Biochemist: The target is a bacterial protein annotated as an excinuclease ATPase subunit: MKKLLVLAGVCALALNLSARDDVHHFSIEEALSSPKAKGVLDPNIKLSFGSGTKGGIIKSGLTANKKTNAFNKSDKEACEWAFLSAVKTFQERAVKEGGTRVVNLTGYYKKQPFDSKTQFQCGAGALMAGVTLKGDIAK

The starting design, our first parent, is a 73-residue minibinder: QSAREARERLAALRAFQRFSNEFLERHENGTPSEGERAFREYFRRLDLPDTPAMRRFLGEMLENFLAFLPPDQ

Where does it sit?

Structural biologist: Its first and third helices meet a largely hydrophobic site around target L17, F71, L127 and M128, bordered by a polar strand carrying K67 and N69. All the structures and binding changes here are computed predictions, not experimental observations.

Biochemist: Which direction does binding move with E60R and F65N?

Structural biologist: Sharply downward, by prediction. In the parent, binder E60 lies against target L17, and F65 against target M128. The variant has no reliable pose. Losing an aromatic ring beside methionine could be costly, but the two swaps aren't separated.

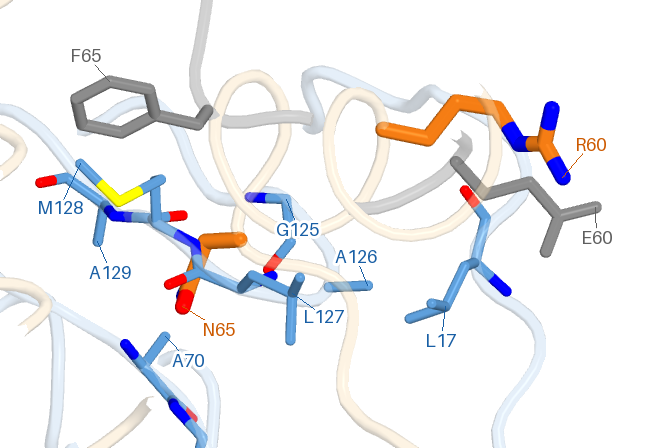
F65N and E60R overlaid on the parent's pose near target L17, L127 and M128, with old side chains gray, new ones orange and target residues blue. The close-ups each come from a single predicted structure, whose polar contacts are dashed; the text counts only contacts that most of the models share.

Biochemist: Is the variant with R9N and F68Y a stronger binder?

Structural biologist: No, it's predicted to be much weaker, and its placement is uncertain. Binder R9 originally touches target A12, while F68 nestles against target G123, A124, G125, M128 and A129. That snug spot may leave little room for a hydroxyl.

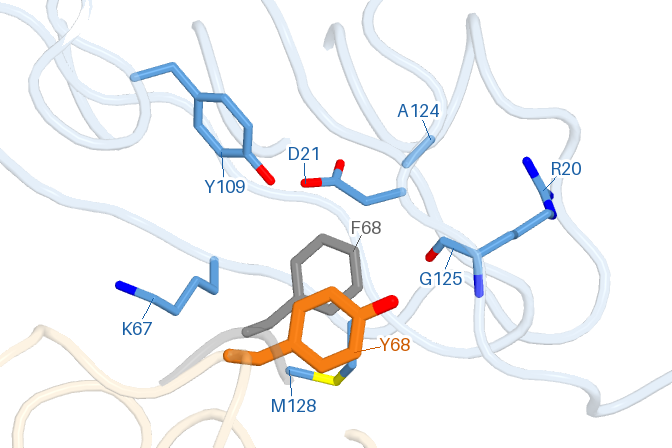
F68Y overlaid on the parent's pose near target A124, G125 and M128.

Biochemist: Would ordering E5R, N21R, L24R and F57Y together give me a better binder?

Structural biologist: No, expect a far worse one. In the parent, E5 meets target L13, N21 grazes target N69, F57 meets target L17, and L24 rests on target K67, T68 and M128. No dependable pose emerges, though added arginines near that lysine might be repelled.

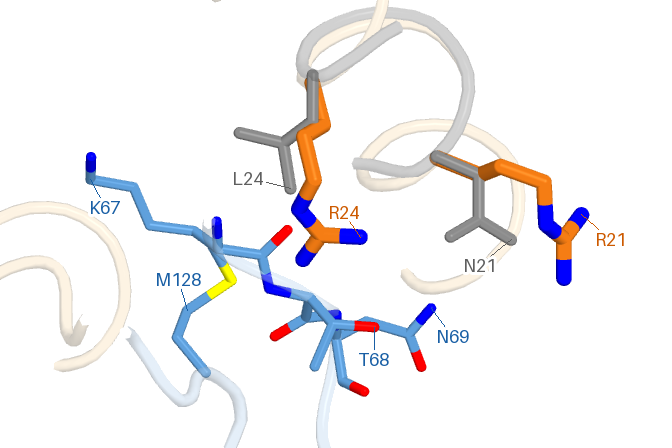
L24R and N21R overlaid on the parent's pose beside target K67, T68, N69 and M128.

Biochemist: Do R9E, F16M and P70D strengthen the binder's hold?

Structural biologist: No, predicted binding weakens. The swaps alter binder contacts with target A12, L127 and M128, plus P70's glancing touch on target K67. Methionine may cover the hydrophobic pair less well than binder F16, but the new contacts are unresolved.

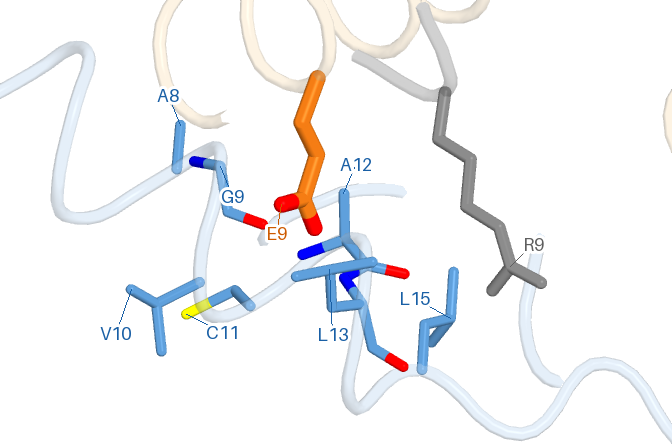
R9E overlaid on the parent's pose near target A12, L13 and L15.

Biochemist: Tell me whether F16Y, E28S and A67G leave binding better or worse.

Structural biologist: Far worse in the model, with no clear pose. Binder E28 and A67 only brush target lysines in the parent. Tyrosine might push a hydroxyl against target L127 and M128, and glycine could loosen the binder's third helix.

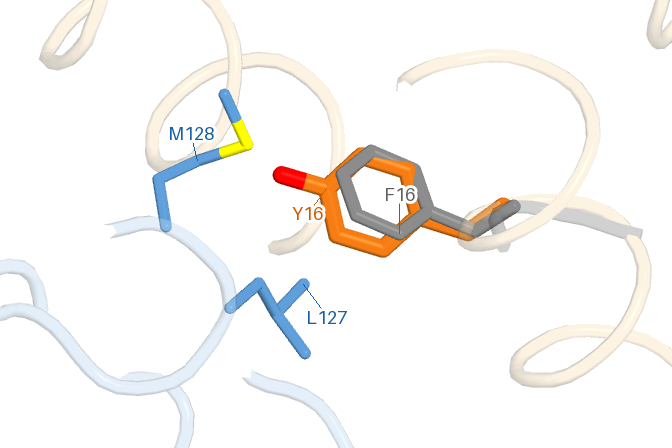
F16Y overlaid on the parent's pose beside target L127 and M128.

Biochemist: Which way does binding go with R9I and R14Q?

Structural biologist: Downward, as computed. Both sit in the binder's first helix, where R9 touches target A12 and R14 has no lasting partner. The variant can't be placed reliably, so contacts don't explain the loss.

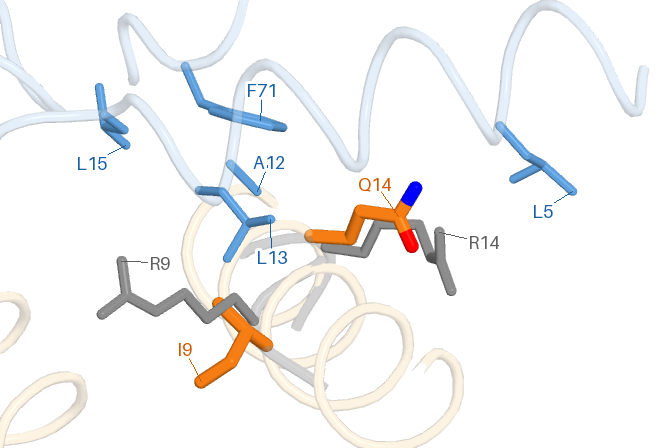
R9I and R14Q overlaid on the parent's pose near target A12, L15 and F71.

Biochemist: Is a variant with E28S, M61T and L69W stronger?

Structural biologist: No, it's predicted to be weaker. Binder loop residues E28 and L69 skim target K67 in the parent, while M61 leans on target L127. Threonine may be too short to replace it, though the resulting pose is uncertain.

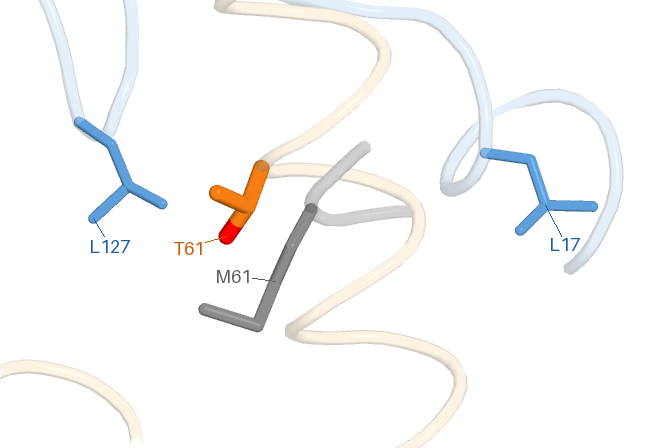
M61T with target L17 and L127.

Biochemist: Would I get a better binder by ordering L10A with N64A?

Structural biologist: No, a much worse one is predicted, without a trustworthy pose. Binder L10 contacts target A8, and binder N64 hydrogen-bonds to the backbone of target L17 while touching L127. Alanine offers less surface and no side-chain hydrogen bond, so either swap could hurt.

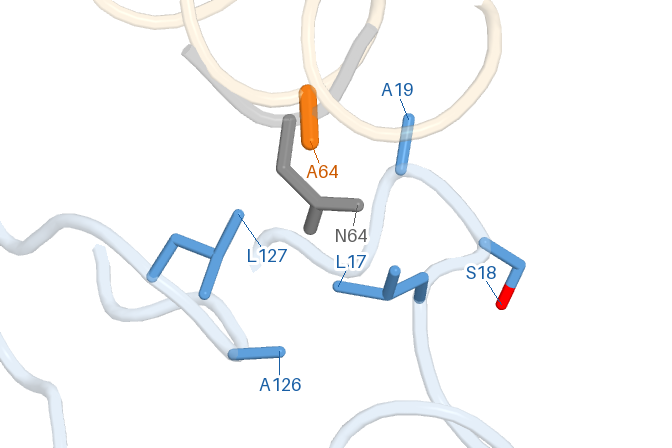
N64A with target L17, S18 and L127.

Biochemist: Does pairing E60R with A67L strengthen the hold?

Structural biologist: Yes, predicted binding strengthens greatly, and this becomes the parent. Binder R60 keeps the contact with target L17. Where A67 only grazed target K110, L67 reaches target A19, R20 and D21, and its backbone hydrogen-bonds to K110. Binder F68 also gains target D21. Leucine plausibly fills unused space, although its effect isn't isolated.

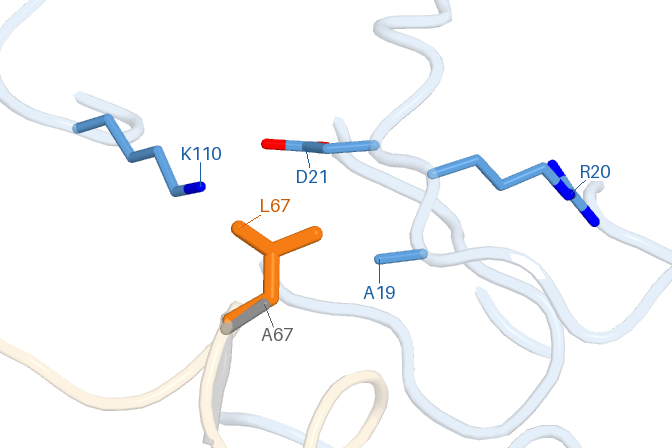
A67L with target A19, R20, D21 and K110.

Biochemist: Tell me whether F16L with L24Y binds better or worse than this parent.

Structural biologist: Much worse, by prediction. Binder F16 and L24 both contact target M128 in the parent. Shrinking one and enlarging the other may spoil that fit, but there's no reliable pose to check.

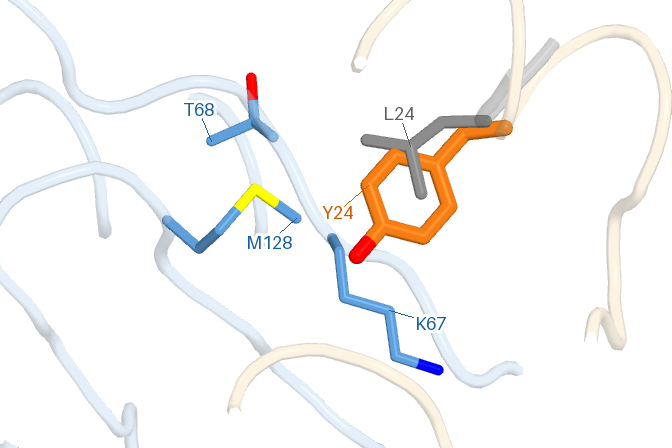
L24Y overlaid on the parent's pose beside target K67, T68 and M128.

Biochemist: Where does binding move with S20T, L69M and P70D?

Structural biologist: Upward in the model, so all three carry forward. Binder T20 keeps serine's hydrogen bond to target N69 and adds contact with M128, presumably through its methyl group. Binder M69 now brushes target M128. Unlike proline, D70 forms a salt bridge with target K67 and a hydrogen bond to target N65, which binder N29 now bonds to as well. The credit may be shared.

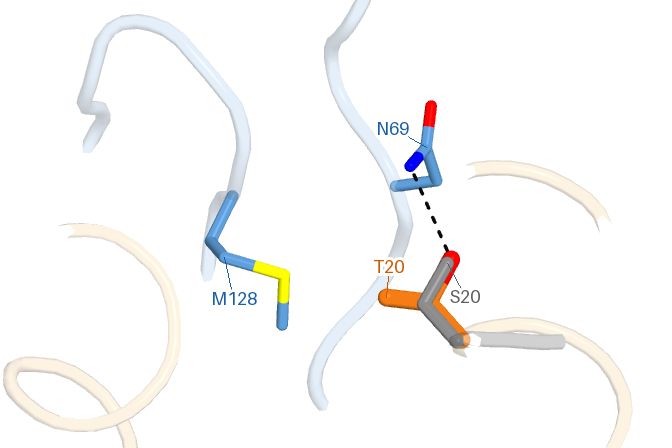
S20T with target N69 and M128.

Biochemist: Is the R60E and F68I variant stronger?

Structural biologist: No, it's modelled as far weaker. Binder position 60 touches target L17 either way, but I68 loses the ring's contacts with target G123, A124 and G125 while picking up K67. The binder's N29 hydrogen bond and D70 salt bridge also go. A branched side chain probably fits this surface less well than a flat ring, though R60E may contribute.

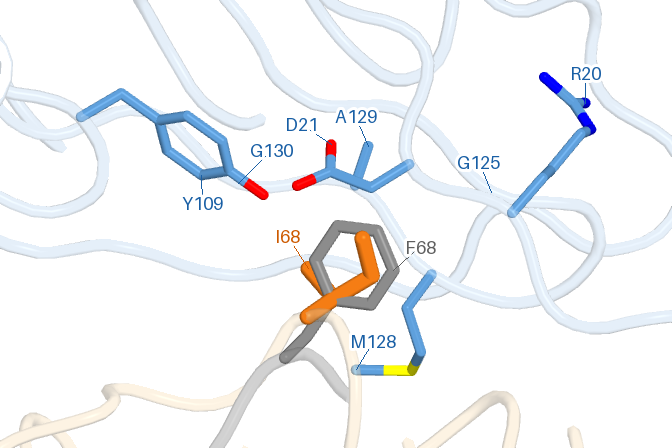
F68I with target D21, G125, M128 and A129.

Biochemist: Would ordering R9Q, Q17E, G30A and P32R improve on the parent?

Structural biologist: Yes, a better binder is expected, and it becomes the parent. Binder Q9, like arginine, only skims the target, position 17 still touches target N69, and positions 30 and 32 have no steady partners. Binder E28 gains target A64, while E5's contact with target L13 and D70's salt bridge disappear. These contacts don't readily explain the gain.

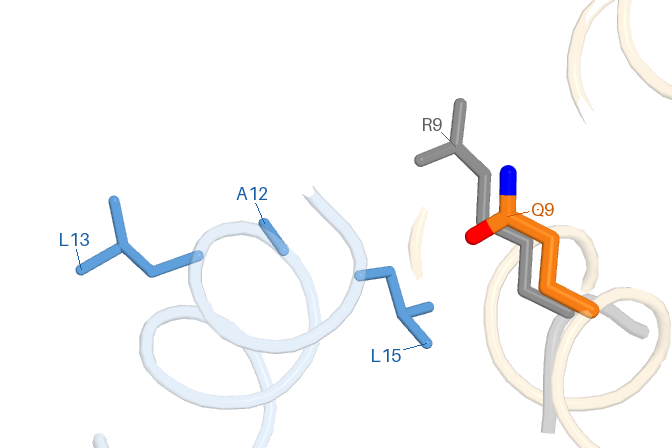
R9Q with target A12, L13 and L15.

Biochemist: Do A6M, E28Y and F68R tighten the hold?

Structural biologist: No, computed binding gets much weaker. Binder M6 contacts target C11 more fully, and R68 forms a salt bridge with target D21, but gives up target G123, G125 and A129. Binder Y28 keeps only target K66, losing hydrogen bonds to N65 and K67. The new contacts apparently can't repay those losses.

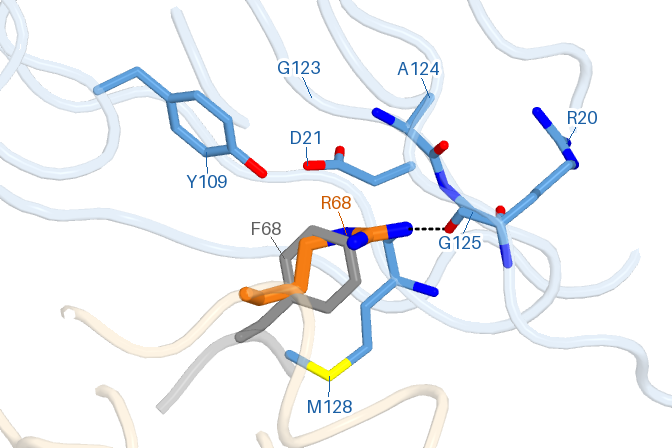
F68R with target D21, G123, G125 and M128.

Biochemist: Tell me whether F57I and M69W leave binding better or worse.

Structural biologist: Far worse, as predicted. Binder F57 covers target L15 and L17, whereas isoleucine scarcely reaches L17. Binder W69 touches target K67 as methionine does, but binder L24 and E28 lose contacts. Both reduced hydrophobic coverage and tryptophan's bulk could matter.

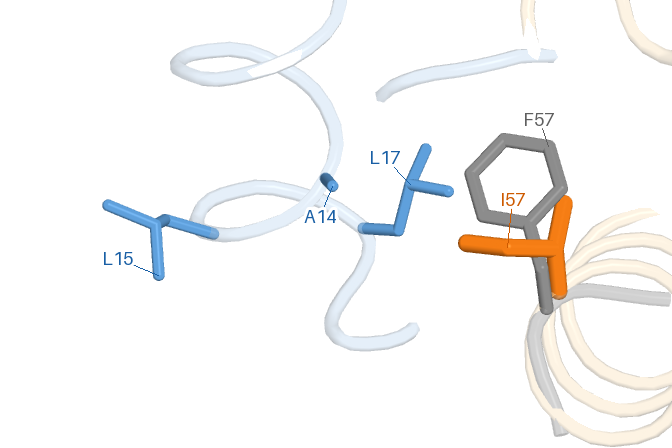
F57I with target A14, L15 and L17.

Biochemist: Which direction does binding take with L10I, F16L and N29Y?

Structural biologist: Steeply downward in the prediction, and the pose shifts. Binder I10 loses target F71, L16 keeps target L127 but loses N69 and M128, and Y29 lacks the hydrogen bond to target N65. Several supports seem to weaken at once.

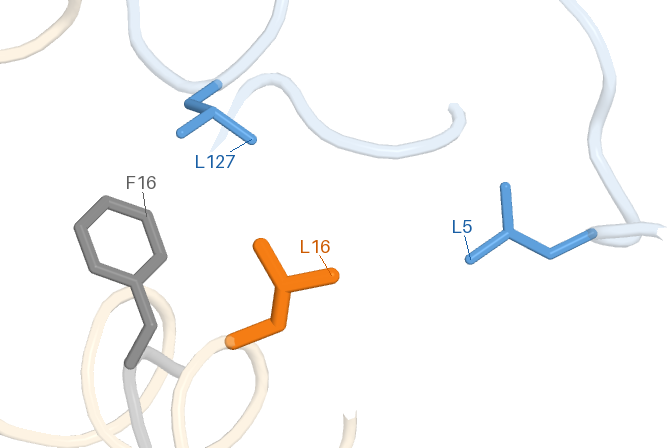
F16L near target L5 and L127, with the parent overlaid on the new pose.

Biochemist: Which design comes out best overall?

Structural biologist: The one carrying R9Q, Q17E, S20T, G30A, P32R, E60R, A67L, L69M and P70D. It has a confidently modelled interface and is predicted to bind far better than the start: QSAREAREQLAALRAFERFTNEFLERHENATRSEGERAFREYFRRLDLPDTPAMRRFLGRMLENFLLFMDPDQ

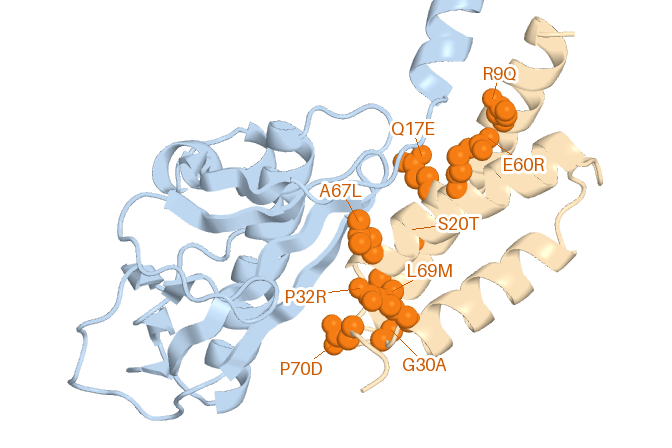
The whole final complex, with the target pale blue, the binder pale orange and side chains that differ from the start as orange spheres.

Biochemist: So what does this target want from a binder?

Structural biologist: The predictions favor a hydrophobic core, with binder L13, F16, L24, M61 and F65 around target L127 and M128, and binder L10 on target F71. They favor phenylalanine at binder 57 over target L15 and L17, phenylalanine at 68 against target G123 to G125, and leucine at 67 reaching target A19 to D21.

Around that core they favor hydrogen bonds: binder T20 to target N69, N64 to the backbone of target L17, and E28 and N29 to the target strand at N65. Variants that replace the core phenylalanines, put arginine or tyrosine at binder 24, or remove those hydrogen bonds all fare worse in the model. Those are the changes to avoid, bearing in mind that each comes bundled with other swaps.